Designing a nanobody against a lipocalin-like protein

The target is a lipocalin-like domain-containing protein from Bacteroidota: MKRNALLGVMLVVVTSCTQTSKQNAQGDGQYETENNKNLLIGSWVEPNPINKNEVQGVTISNDGTAKSINMATLVYKKWWKEDGKLILVAESIGNGSSSLDTTKYEIIKLTDKELELKDRALTISYKKQ

The starting nanobody, numbered sequentially along its chain: QVQLVESGGGSVQPGESLRLSCQASGRPILYYSMAWYRQAPGKQRELVARISFRGGTNYGDSAWGRFTISRDNTRNTVYLQMTSLNVEDTAVYYCNGVLYARSISSSDGDYWGRGTQVTVSS

Predicted starting complex, target first:
């Protein structure tokens, strides 16, 4: 009956060492910068200010292009990042004229589901679709 | 649903300045591209200045370098600062708003004021 000191096998379970976690101290900033770029990619929507059952917004693509969602008077063209800001180029159409607007947005919030942009007094709160 | 009311027009002498105001009510101008147009008697209406809902500006040839459009979204007001006025600037000046979010053909998206007279004469 004393054939197996399998208690030694239970000691192997303690090999769950805690030597995790030290190796990424220098790389975190670069990884987070690239991860933030990946987070921007996608379709971002806000409620339509006139018809709250509809959405409008922007699709941000990896190739540096941007595209409007459900907007005829603001036609996005391209995007990039500059000094931590989101730069958007759009054609603004209305009043019998148009202009090519380049806007530098402060990124106030960026998660996998939320994007909050600020340009002076204007704040835009997007949800990812 | 949006009502636009212009003010600040009047009679001035050549070389003087005026500031026009366009007060909006009913909806916030935050979502609108705003413009000033003018029409002199017997002439076609022409764009004077435009400001997009993001604040980008565009000027007609006759206004370039002399006029400045601005917006104050908290006061729901658009301004036209006019300097170095001359007799060719005599016209009725109209405020216009176009909703950025939808087609410009929507009845909720294109609004005009009744105008304010500017007269430049000695």
């Amino acid at each position: 009956m004393k054939r197996n000191a399998l208690l030694g096998v239970m000691l192997v379970v303690v090999t769950s060492c805690t030597q995790t976690s030290k190796q990424n101290a220098q790389g975190d900033g670069q990884y987070e910068t690239e991860n933030n770029k990946n987070l921007l990619i996608g379709s971002w929507v806000e409620p339509n200010p006139i018809n709250k059952n509809e959405v409008q917004g922007v699709t941000i693509s990896n190739d540096g292009t941007a595209k409007s969602i459900n907007m005829a008077t603001l036609v996005y063209k391209k995007w990039w990042k500059e000094d931590g800001k989101l730069i958007l180029v759009a054609e603004s159409i209305g009043n019998g004229s148009s202009s090519l607007d380049t806007t530098k947005y402060e990124i106030i919030k960026l998660t996998d589901k939320e994007l909050e942009l600020k340009d002076r007094a204007l704040t835009i709160s997007y949800k990812k679709q | 649903q949006v009502q636009l009311v212009e003010s600040g027009g009047g009679s001035v002498q050549p070389g003087e300045s005026l500031r026009l105001s366009c007060q909006a009510s009913g909806r916030p101008i935050l979502y609108y591209s705003m413009a000033w147009y003018r029409q002199a008697p017997g002439k076609q209406r022409e764009l004077v200045a435009r400001i997009s809902f993001r604040g980008g500006t565009n000027y007609g040839d006759s206004a370039w370098g002399r006029f400045t459009i601005s917006r104050d979204n908290t006061r729901n007001t658009v301004y036209l600062q006019m300097t170095s006025l001359n007799v060719e600037d005599t016209a009725v000046y109209y405020c216009n708003g176009v909703l950025y979010a939808r087609s410009i053909s929507s009845s909720d998206g294109d609004y005009w004021g009744r105008g304010t007279q500017v007269t430049v004469s000695s």

Every structure and binding outcome here is computed, and none has been measured.

1. Are R27Q, G56R, A101T and R102N together an upgrade? Result: Yes, a large predicted upgrade. In CDR3, Thr101 keeps alanine's contact with target Pro49, reaches Gln56 and hydrogen-bonds through its backbone to Asn48. Binder Asn102 forms backbone hydrogen bonds with target Ala72 and Thr73, which arginine only grazed. Binder Arg56 meets target Ser99, while Gln27 stays against target Ile50. No single replacement can take the credit, and all four enter the parent sequence.

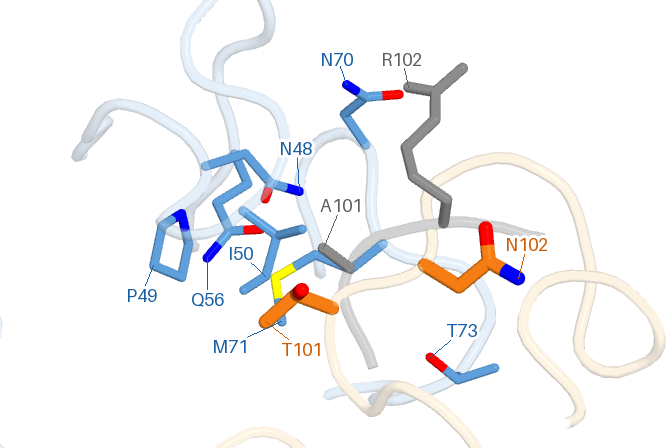
A101T and R102N near target Asn48, Pro49, Gln56 and Thr73, with old side chains gray, new ones orange and target residues blue. Only one of the repeated predictions is pictured each time, with dashes for its possible hydrogen bonds; a bond that most other predictions lack is treated as absent in the text.

2. Where does the S52T design stand against the parent sequence? Result: Behind it in predicted binding. Ser52 in CDR2 hydrogen-bonds to target Asp101, whereas threonine only brushes that residue. The added methyl group may make the hydroxyl harder to position, and serine stays.

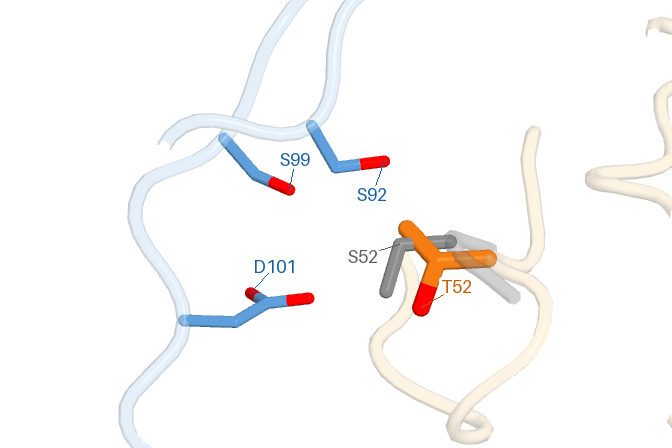
S52T beside target Ser92, Ser99 and Asp101.

3. What happens to binding with S52V, F53V, Y100R and I104F? Result: It is predicted to deteriorate sharply. No reliable complex emerges. The replacements remove the hydroxyl that bonds to target Asp101 and both aromatic rings lying against target Leu74, while enlarging a side chain near target Ala72. Any of these could be responsible, and none is kept.

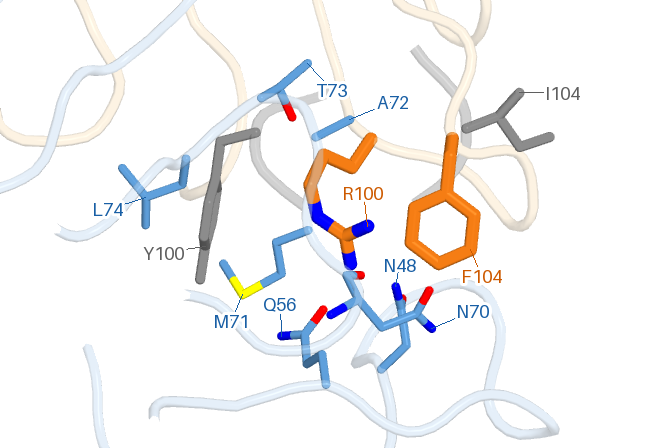
Y100R and I104F overlaid on the parent's pose, near target Met71, Ala72 and Leu74.

4. Is A35L an upgrade? Result: No, a large predicted downgrade. Ala35 in CDR1 sits against target Asn95, and with leucine the nanobody cannot be placed with confidence. There is probably too little room for a larger side chain, so alanine remains.

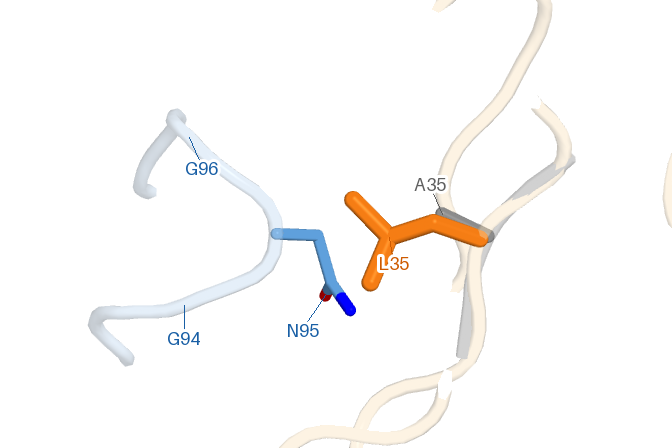
A35L overlaid on the parent's pose, beside target Gly94, Asn95 and Gly96.

5. How does the T101W design compare with the parent sequence? Result: Far behind in modelled binding. Tryptophan keeps target Pro49 and Gln56 and reaches Met71, but the backbone hydrogen bond to Asn48 disappears. Binder Tyr100 gains a backbone bond to target Leu74, while binder Tyr31 and Ser103 lose target Ile50 and Glu54, respectively. The bulky ring seems to shift CDR3, and it is dropped.

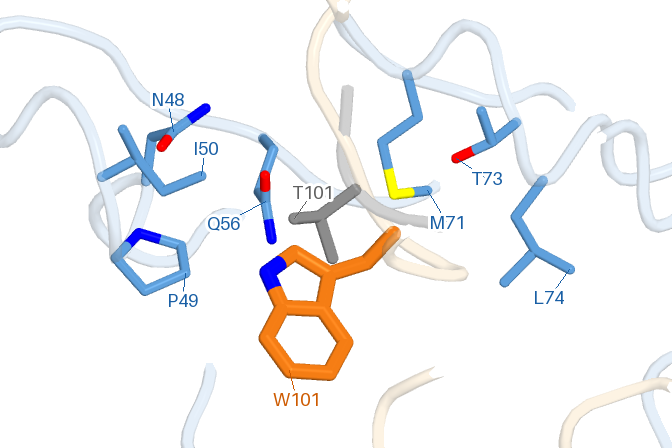
T101W among target Asn48, Pro49, Gln56 and Met71.

6. How does binding respond to F53I? Result: It is expected to weaken greatly. Phe53 in CDR2 rests on target Leu74, but isoleucine finds no lasting contact, and neighboring Arg54 loses its salt bridge to target Asp119. Hydrophobicity alone appears insufficient without the ring's reach and shape. Phenylalanine stays.

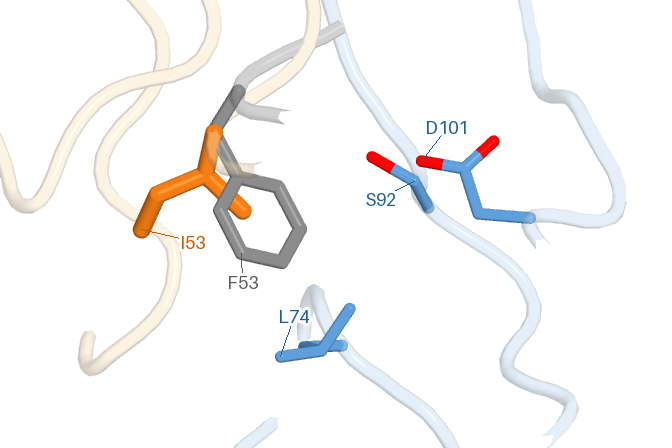
F53I near target Leu74, Ser92 and Asp101.

7. Do F53D, R54Y, N96H and N102R make an upgrade? Result: No, a steep predicted downgrade. The modelled complex is unreliable. A charge replaces the ring against target Leu74, the salt bridge to target Asp119 loses its arginine, and the asparagines that bond to target Asn95 and Thr73 are exchanged. Their effects cannot be separated, and all are discarded.

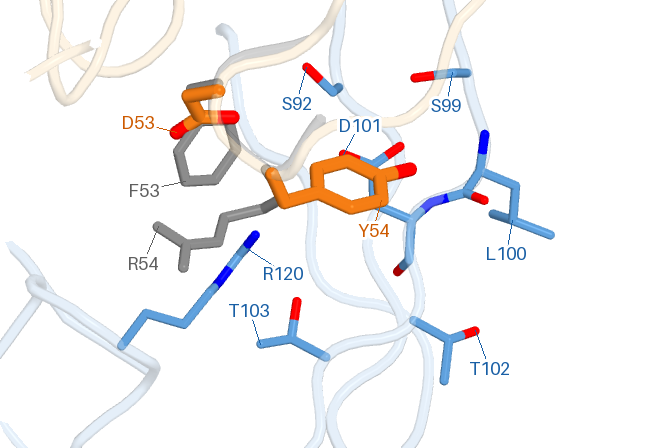
R54Y and F53D overlaid on the parent's pose, near target Asp101, Thr103 and Arg120.

8. Where does V98T place the design relative to the parent sequence? Result: Ahead in predicted binding. Val98 in CDR3 lies against target Gly94 and Asn95. Threonine, almost the same shape, keeps the Gly94 contact and hydrogen-bonds to both the backbone and side chain of Asn95. A hydroxyl probably suits this polar loop better than a methyl group does. V98T is carried forward.

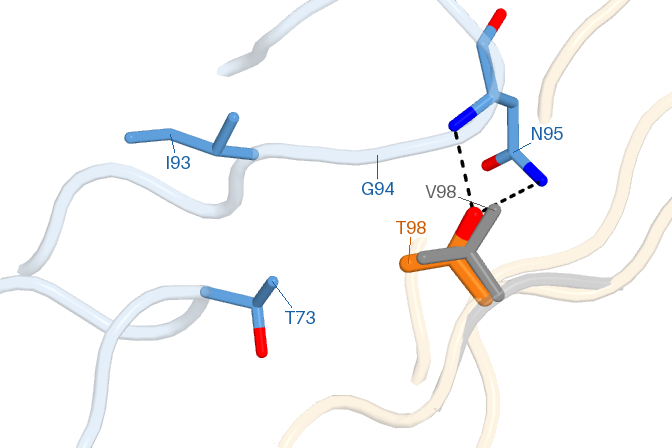
V98T beside target Gly94 and Asn95.

9. What becomes of binding with Q27I, S52Y, L99T and T101N? Result: It is predicted to fall sharply. No dependable binding arrangement appears. The replacements alter residues touching target Ile50 and Pro49 and put a large ring where serine bonds to target Asp101. Crowding there is plausible but unproven, and the parent sequence stands.

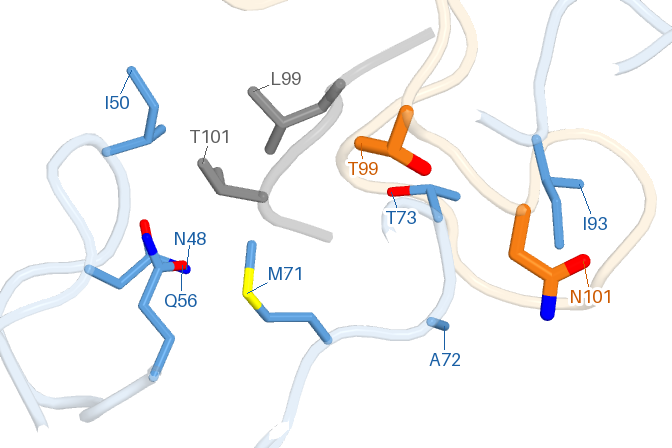
T101N and L99T overlaid on the parent's pose, near target Asn48, Ile50 and Thr73.

10. Is S52T an upgrade now that the binder carries Thr98? Result: No, a predicted downgrade. This time threonine keeps the hydrogen bond to target Asp101, so losing that bond cannot be the whole explanation. Elsewhere, binder Ser33 and Arg54 lose hydrogen bonds to target Asn95 and the Asp119 backbone, respectively, perhaps through a small shift in seating. Serine is retained.

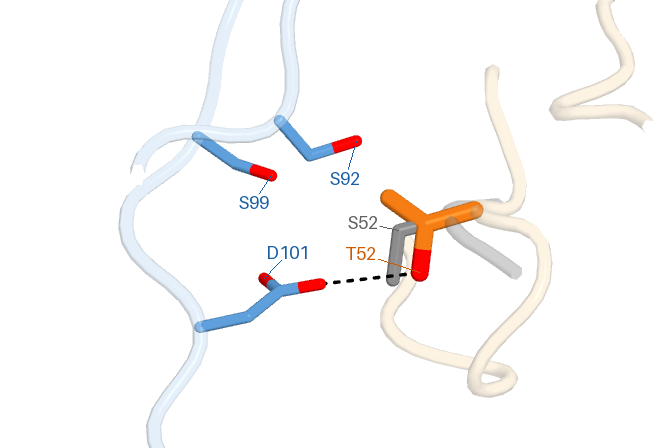
S52T with target Ser92, Ser99 and Asp101.

11. Where does the L99S design stand against the parent sequence? Result: Ahead in modelled binding. Serine preserves this CDR3 position's backbone hydrogen bond to target Thr73 but gives up leucine's contact with Ile50. Binder Tyr32 now meets Ile50, suggesting that the smaller side chain lets CDR1 settle closer. L99S joins the parent sequence.

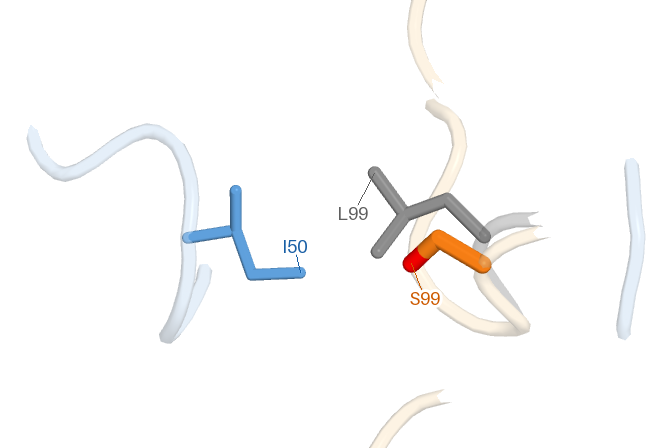
L99S near target Ile50.

12. What happens to binding with F53G, N96S, Y100F and T101A? Result: It is expected to deteriorate greatly. The complex cannot be modelled confidently. Glycine removes the ring against target Leu74, and the other replacements trim side chains by target Asn95, Met71 and Gln56. Losing Phe53 is a suspect, given F53I, but is not isolated here. None is kept.

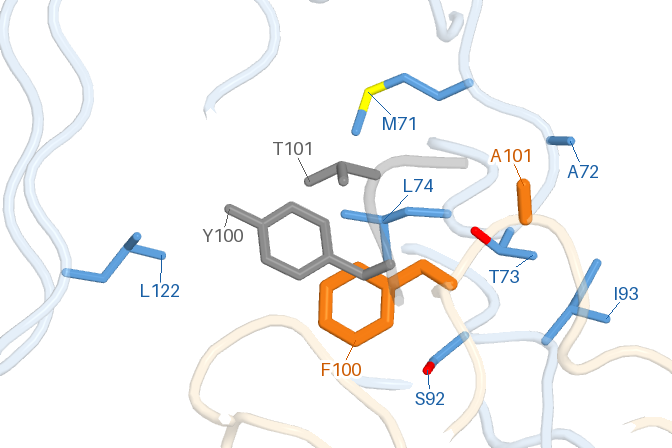
Y100F and T101A overlaid on the parent's pose, near target Met71, Thr73 and Leu74.

13. Is R50T an upgrade? Result: No, a large predicted downgrade. Arg50 in CDR2 hydrogen-bonds to target Ser92, Gly94, Asn95 and Ser99, and with threonine no credible complex forms. The short side chain presumably cannot span this polar stretch as arginine does, so Arg50 stays.

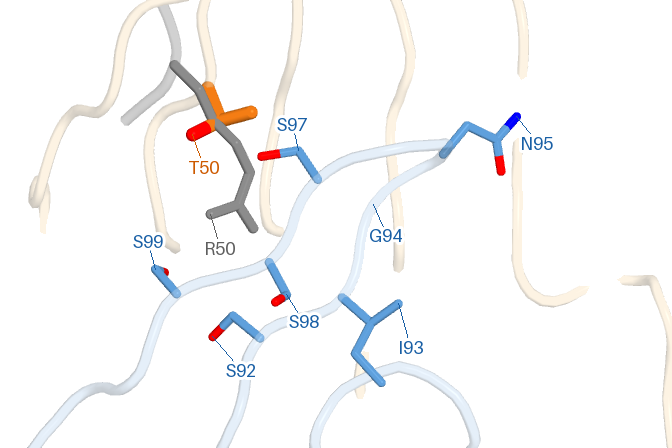
R50T overlaid on the parent's pose, beside target Ser92, Gly94, Asn95 and Ser99.

14. How does S52T compare with the parent sequence now that it includes L99S? Result: About level in predicted binding. Threonine both hydrogen-bonds to and presses against target Asp101, while binder Arg50 again loses target Ser98. The contacts do not clearly explain why the earlier penalty disappears. With nothing gained, serine remains.

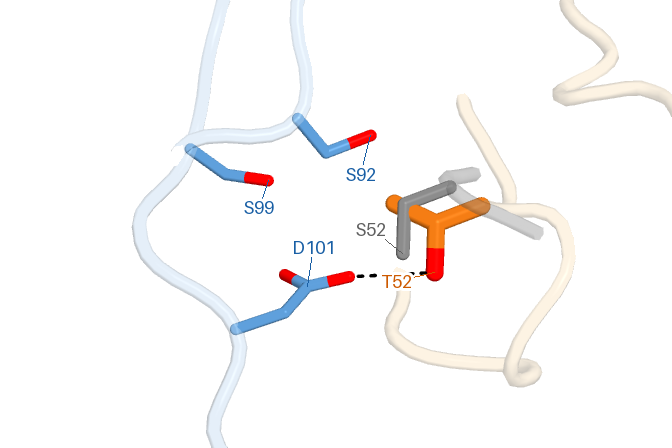
S52T next to target Ser92, Ser99 and Asp101.

15. What do R54N, R56G, T98M and N102F do to binding? Result: It is predicted to deteriorate sharply. Binder Asn54 bonds to target Thr102 and Thr103 but gives up the Asp119 salt bridge, and Gly56 hardly reaches target Ser99. Binder Met98 loses the hydrogen bonds to target Asn95, and Phe102 those to target Ala72 and Thr73. These losses likely outweigh the new contacts, and the set is dropped.

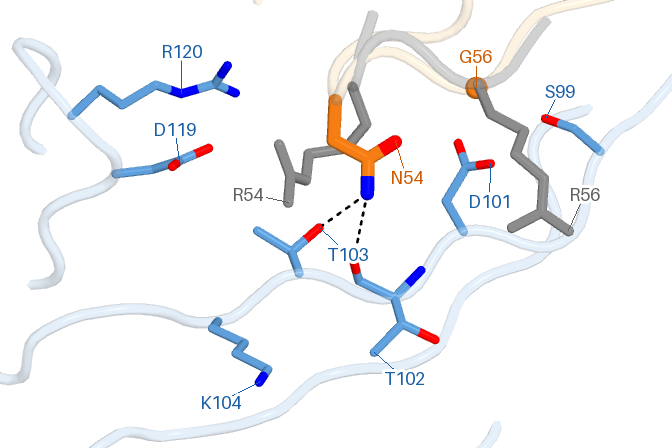
R54N and R56G near target Ser99, Asp101, Thr103 and Asp119.

The best design overall is design 11, which carries R27Q, G56R, V98T, L99S, A101T and R102N. It has a confidently modelled interface and is predicted to bind far better than the starting nanobody.

Its sequence: QVQLVESGGGSVQPGESLRLSCQASGQPILYYSMAWYRQAPGKQRELVARISFRGRTNYGDSAWGRFTISRDNTRNTVYLQMTSLNVEDTAVYYCNGTSYTNSISSSDGDYWGRGTQVTVSS

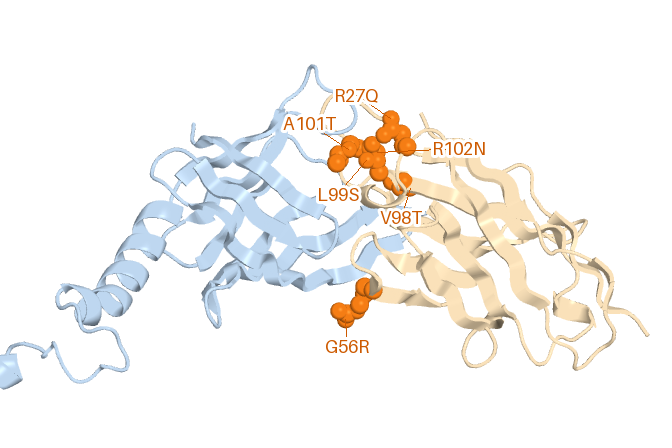
The final complex, with the target pale blue, the binder pale orange and side chains that differ from the start as orange spheres.

The predictions favor a binder that surrounds target Asn95 with hydrogen-bonding partners: a long Arg50, a compact Thr98, and Ser33, Tyr37 and Asn96, with a small Ala35 leaving room. They favor an aromatic Phe53 against target Leu74, which binder Tyr100 also covers, and a small hydroxyl-bearing Ser52 facing target Asp101. Binder Arg54 pairs with target Asp119, though it is never changed alone.

In CDR3, the models favor modest polar side chains at 99, 101 and 102, where the backbone bonds to target Asn48, Ala72 and Thr73, while CDR1 covers target Ile50. They argue against bulk at binder positions 35 and 101, shortening Arg50 and removing the ring at 53, and they find threonine at 52 neutral at best.